The starting design is a nanobody with no settled place on its target: the prediction cannot say with confidence where it sits. That target is a type II toxin-antitoxin system PemK/MazF family toxin from Gracilibacillus, possibly just one domain of it.

Target sequence: MYQPCSGDIVLLEVETDSWHQPKKQQYLLIISNNTFHEYVEMAVVCPIVQGGSDSPVHINCAEQTNTNGVIYCEQVKTIDLKTRSLQFVEKVPQDLLDDARDILYGIIEKEE

Starting nanobody: EVQLVESGGGLVQPGGSLRLSCVGSGRILRANYVGWYRQAPGQEPEFLARIDRLGRTEYADSVKGRFTISRDLAKSTVYLQMDYLKPEDTAVYYCNAVRKASGSDAWGQGTQVTVSS

Every structure and outcome here is computed, and none comes from an experiment. Residues are numbered sequentially along each chain, not by an antibody scheme.

The first candidate, R27N, leaves computed binding about where it was. It trades a long, positive side chain in CDR1 for a short, neutral amide. Neither version docks reliably, so there are no contacts to compare, and the starting design remains the running best.

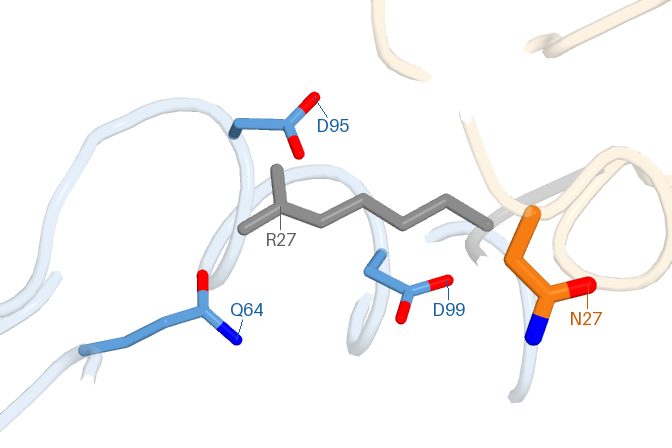
R27N beside target Gln64, Asp95 and Asp99, with the old side chain gray, the new one orange and the target's residues blue. The close-ups each come from a single predicted structure, whose polar contacts are dashed; only those that persist from model to model count as bonds in the text.

R30Y+R53W+K100H is predicted to bind worse. One basic residue in each CDR gives way to an aromatic ring, but the nanobody's placement stays uncertain, and the loss cannot be assigned to any one mutation.

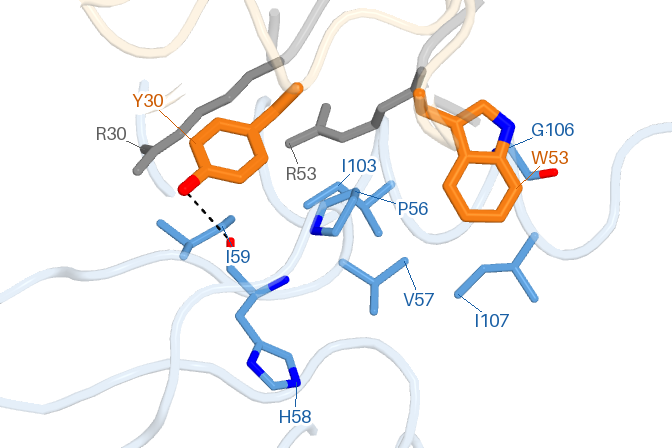
R53W and R30Y with target Pro56, His58, Ile59, Ile103 and Gly106.

With R27T+R53V, the calculation sees no real difference. Small, branched side chains replace arginines in CDR1 and CDR2 without giving the nanobody a definite site.

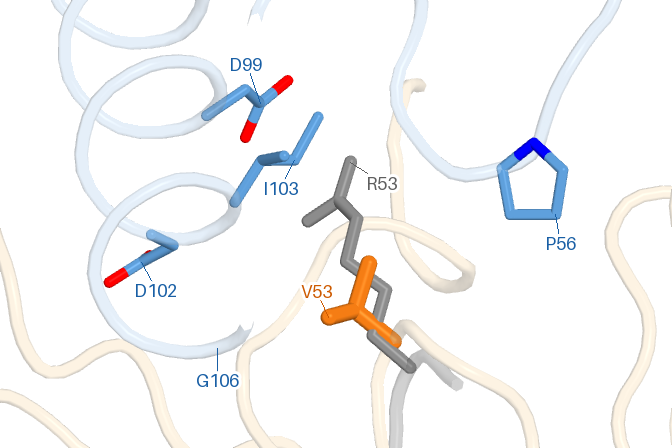
R53V with target Pro56, Asp99, Asp102, Ile103 and Gly106.

R27L+R30L+K100E is disfavored by the calculation. It removes two positive charges from CDR1 and reverses one in CDR3. The target carries a net negative charge, so this shift may be unwelcome, though there is no trustworthy complex in which to check.

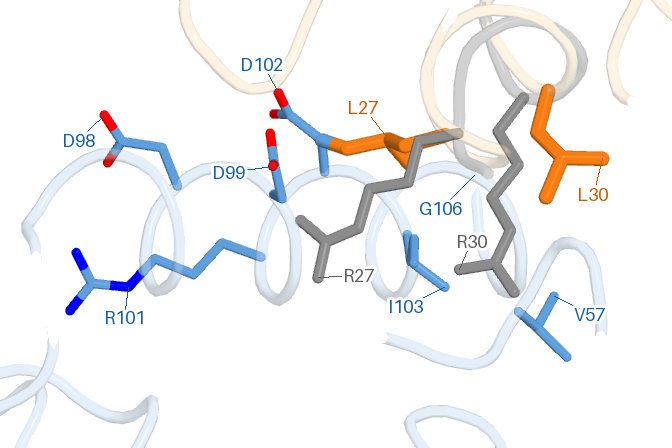
R30L and R27L near target Asp98, Asp99, Asp102 and Ile103, with the old binder laid onto the new pose.

A101R is a poorer predicted binder. It adds a bulky, positive side chain to CDR3, so more positive charge is evidently not enough in itself. The docking is still too doubtful to explain the result.

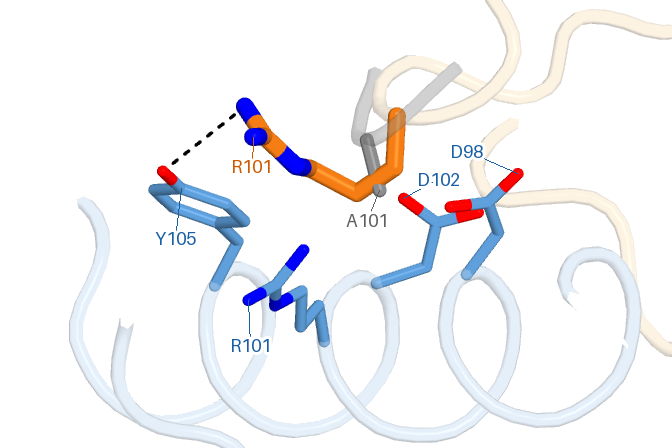
A101R with target Asp98, Arg101, Asp102 and Tyr105.

Computed binding goes down with R99H+K100Y. Two neighboring basic residues in CDR3 become rings, and with no dependable interface their effects cannot be separated.

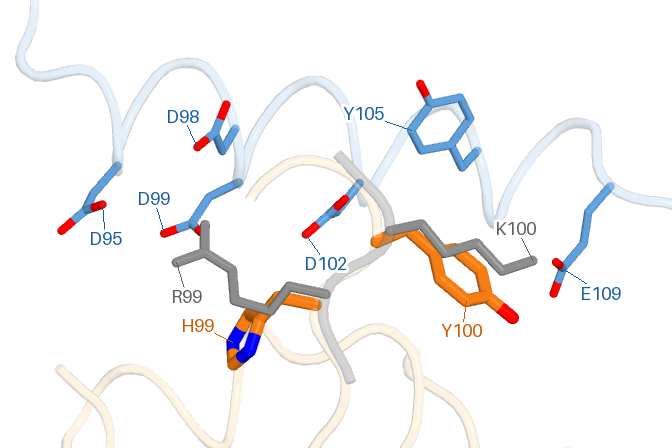
K100Y and R99H with target Asp95, Asp98, Asp99, Asp102, Tyr105 and Glu109.

R53G+R56V+A101Y is expected to reduce affinity. CDR2 loses two arginines and CDR3 gains a large ring, while the nanobody's position remains unresolved.

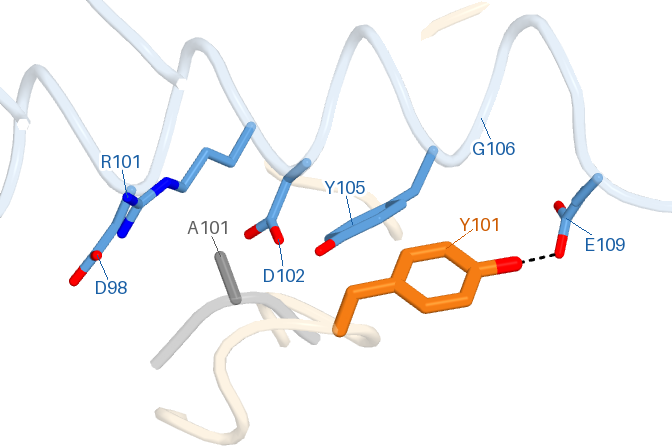
A101Y with target Asp98, Arg101, Asp102 and Tyr105.

R30Y+Y33N is predicted to bind about as well as the running best. CDR1 gains a tyrosine at one position and gives one up at another, and still no convincing complex forms.

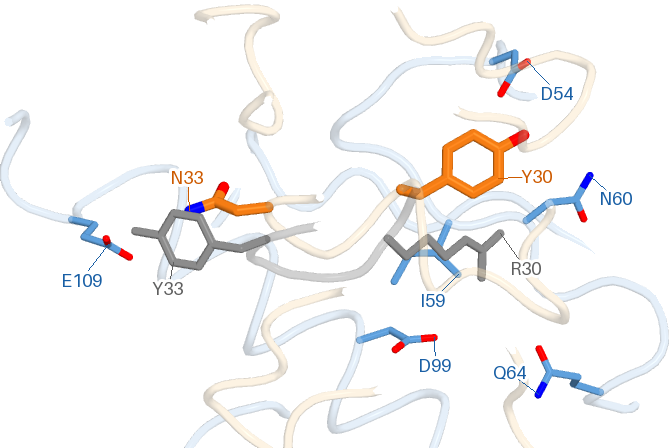
R30Y and Y33N with target Asp54, Ile59, Gln64, Asp99 and Glu109.

R56G makes little difference to computed binding. Removing this CDR2 side chain altogether leaves the docking ambiguous, and the starting design is still the running best.

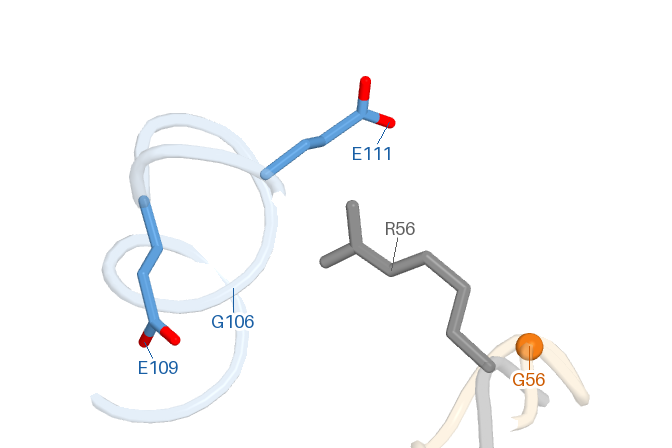
R56G with target Gly106, Glu109 and Glu111.

R30Y+Y33R+R53L is favored by the calculation and becomes the running best. The nanobody now takes up a defined position. In CDR1, its Tyr30 lies against target Ile59, Asp99 and Ile103 and hydrogen-bonds to the backbone of His58, spanning a strand and a helix. Its Arg33 forms a salt bridge with Glu109 in a target loop, and its Leu53, in CDR2, also rests against target Ile103.

The chemistry is sensible, with a ring and an aliphatic side chain covering hydrophobic surface and a positive charge meeting a carboxylate. R30Y gave no gain in two earlier combinations, so the tyrosine seems to need the right company, and the credit belongs to the three mutations together.

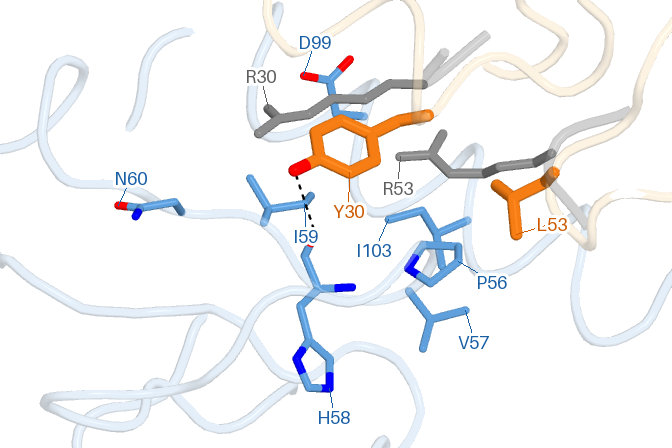
R30Y and R53L with target Pro56, His58, Ile59, Asp99 and Ile103.

Next, L29R is predicted to bind better. The binder's Leu29, in CDR1, had no consistent contact with the target. Arginine reaches a target loop, where it pairs with Asp54 and hydrogen-bonds to the backbone of Ser55. As the only mutation, it earns the credit, probably because an idle hydrophobic residue becomes a long, charged one with polar partners in reach. It is carried forward.

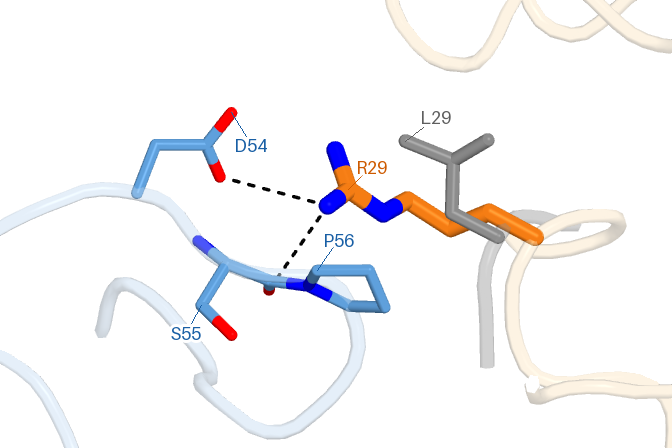
L29R with target Asp54, Ser55 and Pro56.

R33Y+A101S lowers computed binding. Tyrosine at binder position 33 still touches and hydrogen-bonds to target Glu109, but it cannot make the salt bridge. In CDR3, serine keeps the alanine's contact with target Asp98 and its backbone hydrogen bond to Asp102. It adds another hydrogen bond to Asp102 but loses touch with target Arg101, and the binder's Lys100 loses its own backbone bond to Asp102. Either the missing charge pair or the disturbed CDR3 could be responsible, and neither mutation is kept.

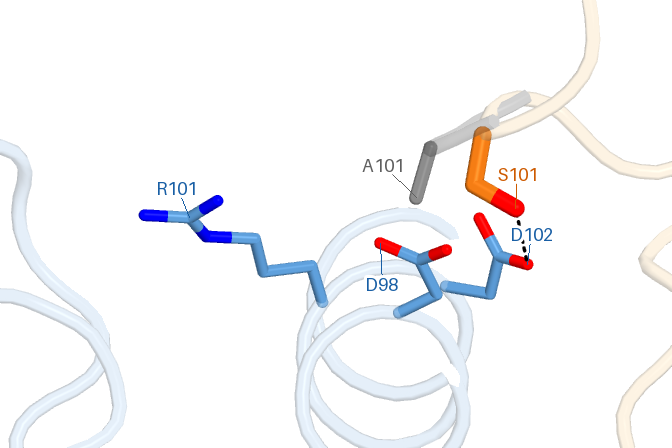
A101S with target Asp98, Arg101 and Asp102.

For Y30F+R56H, predicted affinity is essentially unchanged, so the running best stands. Phenylalanine keeps the ring's contacts with target Ile59, Asp99 and Ile103 but has no hydroxyl to offer the His58 backbone. Histidine at binder position 56 gives up the arginine's salt bridges to target Glu109 and Glu111 and finds no lasting partner. Meanwhile the binder's Arg29 trades its salt bridge with target Asp54 for a hydrogen bond to the Pro56 backbone. That so many polar contacts can go suggests that neither the hydroxyl nor these charge pairs are essential, though compensation is possible.

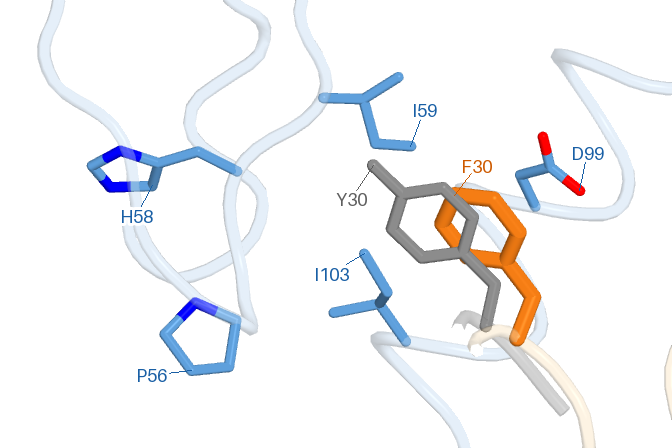
Y30F with target Pro56, His58, Ile59, Asp99 and Ile103.

D52S+V98I is expected to enhance affinity and becomes the running best. The binder's Asp52, in CDR2, sat close to target Glu109, placing two negative charges together. Serine removes that pairing without making a regular contact of its own. Binder position 98, in CDR3, has no persistent target contact as valine or isoleucine. The binder's Arg56 also shifts, releasing target Glu111 and hydrogen-bonding to the backbone of Glu112. Relief of repulsion is the likeliest explanation, but an indirect contribution from V98I cannot be excluded.

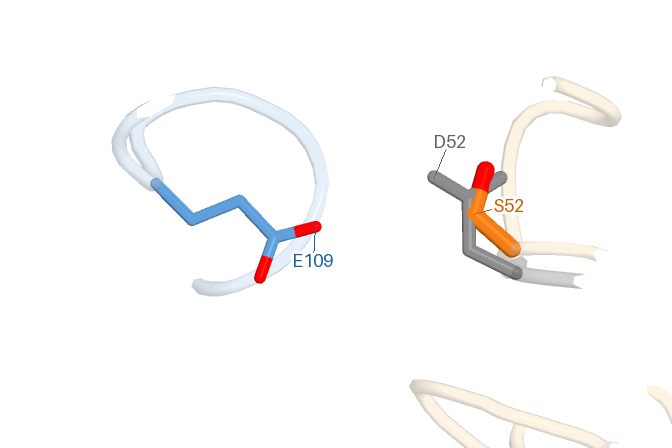
D52S with target Glu109.

Y30S is predicted to bind far worse and is dropped. Serine hydrogen-bonds to target Asp99 and still touches it and Ile103, but it no longer reaches Ile59 or the His58 backbone. The effects spread: the binder's Asn32 and Leu53 stop lying against target Asp102, and its Arg56 loses the bond to Glu112. New contacts from binder Ala101 and Ser102, to target Asp102 and Asp98 respectively, do not make up for it. Since phenylalanine was tolerated here, the ring appears to matter much more than the hydroxyl, probably by filling the space between strand and helix.

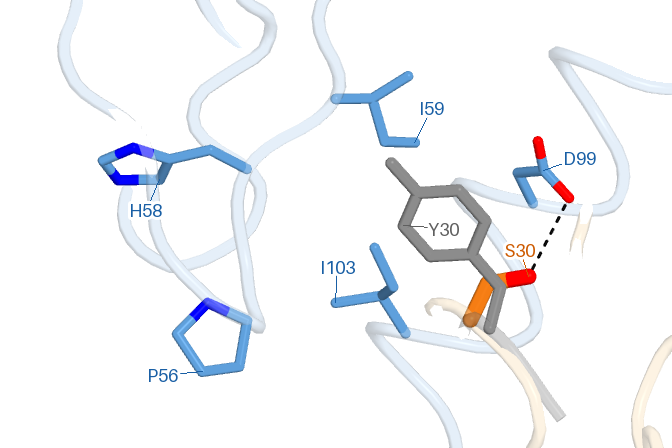
Y30S with target Pro56, His58, Ile59, Asp99 and Ile103.

I28L+K100Y is a better predicted binder, and both mutations are carried forward. Binder position 28, in CDR1, has no sustained contact with the target in either form. In CDR3, Tyr100 does what the lysine did, hydrogen-bonding through its backbone to target Asp102 and leaning against Tyr105. A ring may suit that aromatic neighbor better, but the unchanged contacts do not explain the gain. K100Y was also part of a disfavored pair before the nanobody had a defined site, so it cannot be credited alone.

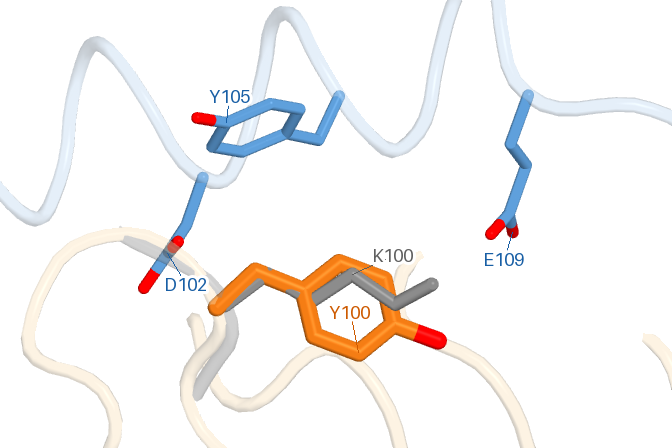
K100Y with target Asp102, Tyr105 and Glu109.

With L54R, computed binding falls sharply. The binder's Leu54, in CDR2, rested against Gly106 in the target helix, and with arginine there the whole complex loses its reliable placement. A glycine leaves a bare patch of helix that a nonpolar side chain can cover closely. A long, charged one probably fits that patch badly, despite the acidic residues nearby.

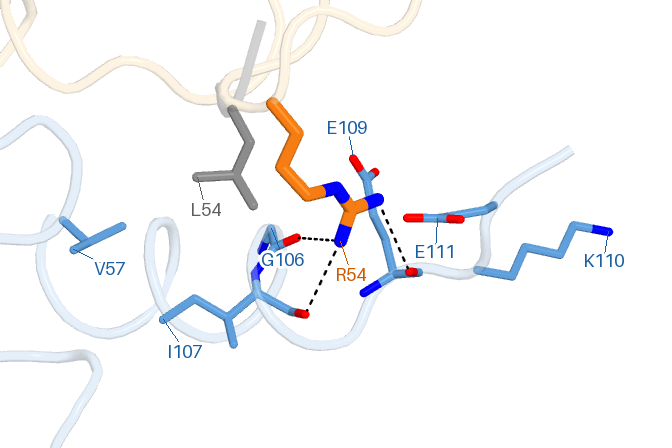
L54R with target Val57, Gly106, Ile107, Glu109, Lys110 and Glu111.

The best design overall is therefore the one reached with I28L+K100Y. Relative to the start it carries I28L+L29R+R30Y+Y33R+D52S+R53L+V98I+K100Y, is predicted to bind far better, and has a confidently modelled interface.

Final nanobody: EVQLVESGGGLVQPGGSLRLSCVGSGRLRYANRVGWYRQAPGQEPEFLARISLLGRTEYADSVKGRFTISRDLAKSTVYLQMDYLKPEDTAVYYCNAIRYASGSDAWGQGTQVTVSS

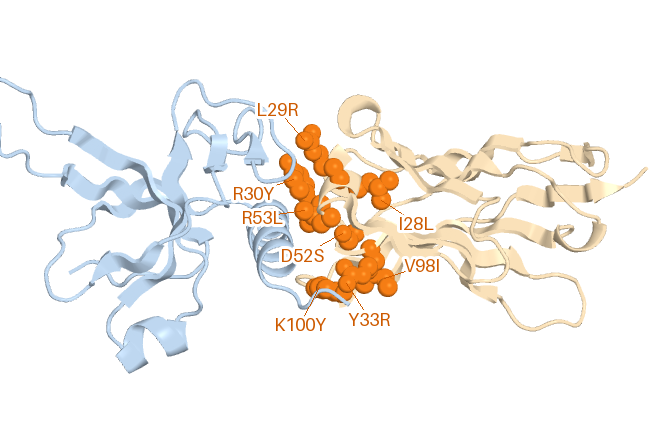
The whole final complex, with the target pale blue, the binder pale orange and the side chains that differ from the start as orange spheres.

For this target, the predictions favor a hydrophobic center with positive charges placed around it. The center needs an aromatic ring at binder position 30, against target Ile59 and Ile103, with leucines at binder positions 53 and 54 covering target Ile103 and Gly106. In the model, the binder's framework Leu73 extends this surface to target Pro56.

Around that center, arginine is favored at binder position 29, facing target Asp54, and the better designs keep one at position 33, facing target Glu109. The binder's original Arg27 pairs with target Asp95 and Asp99, and its Arg99 with target Asp99 and Asp102, although neither was tested once the site was defined. Binder Asn32 and the backbone of Tyr100 and Ala101 hydrogen-bond to target Asp102, while the Tyr100 side chain meets target Tyr105. Binder position 56 seems more forgiving.

The calculations argue most strongly against shrinking binder position 30 to serine or putting arginine at position 54. More tentatively, they favor a neutral residue over an acid at position 52, next to target Glu109, and leaving the binder's Ala101 as it is, since every candidate that replaced it was a poorer predicted binder.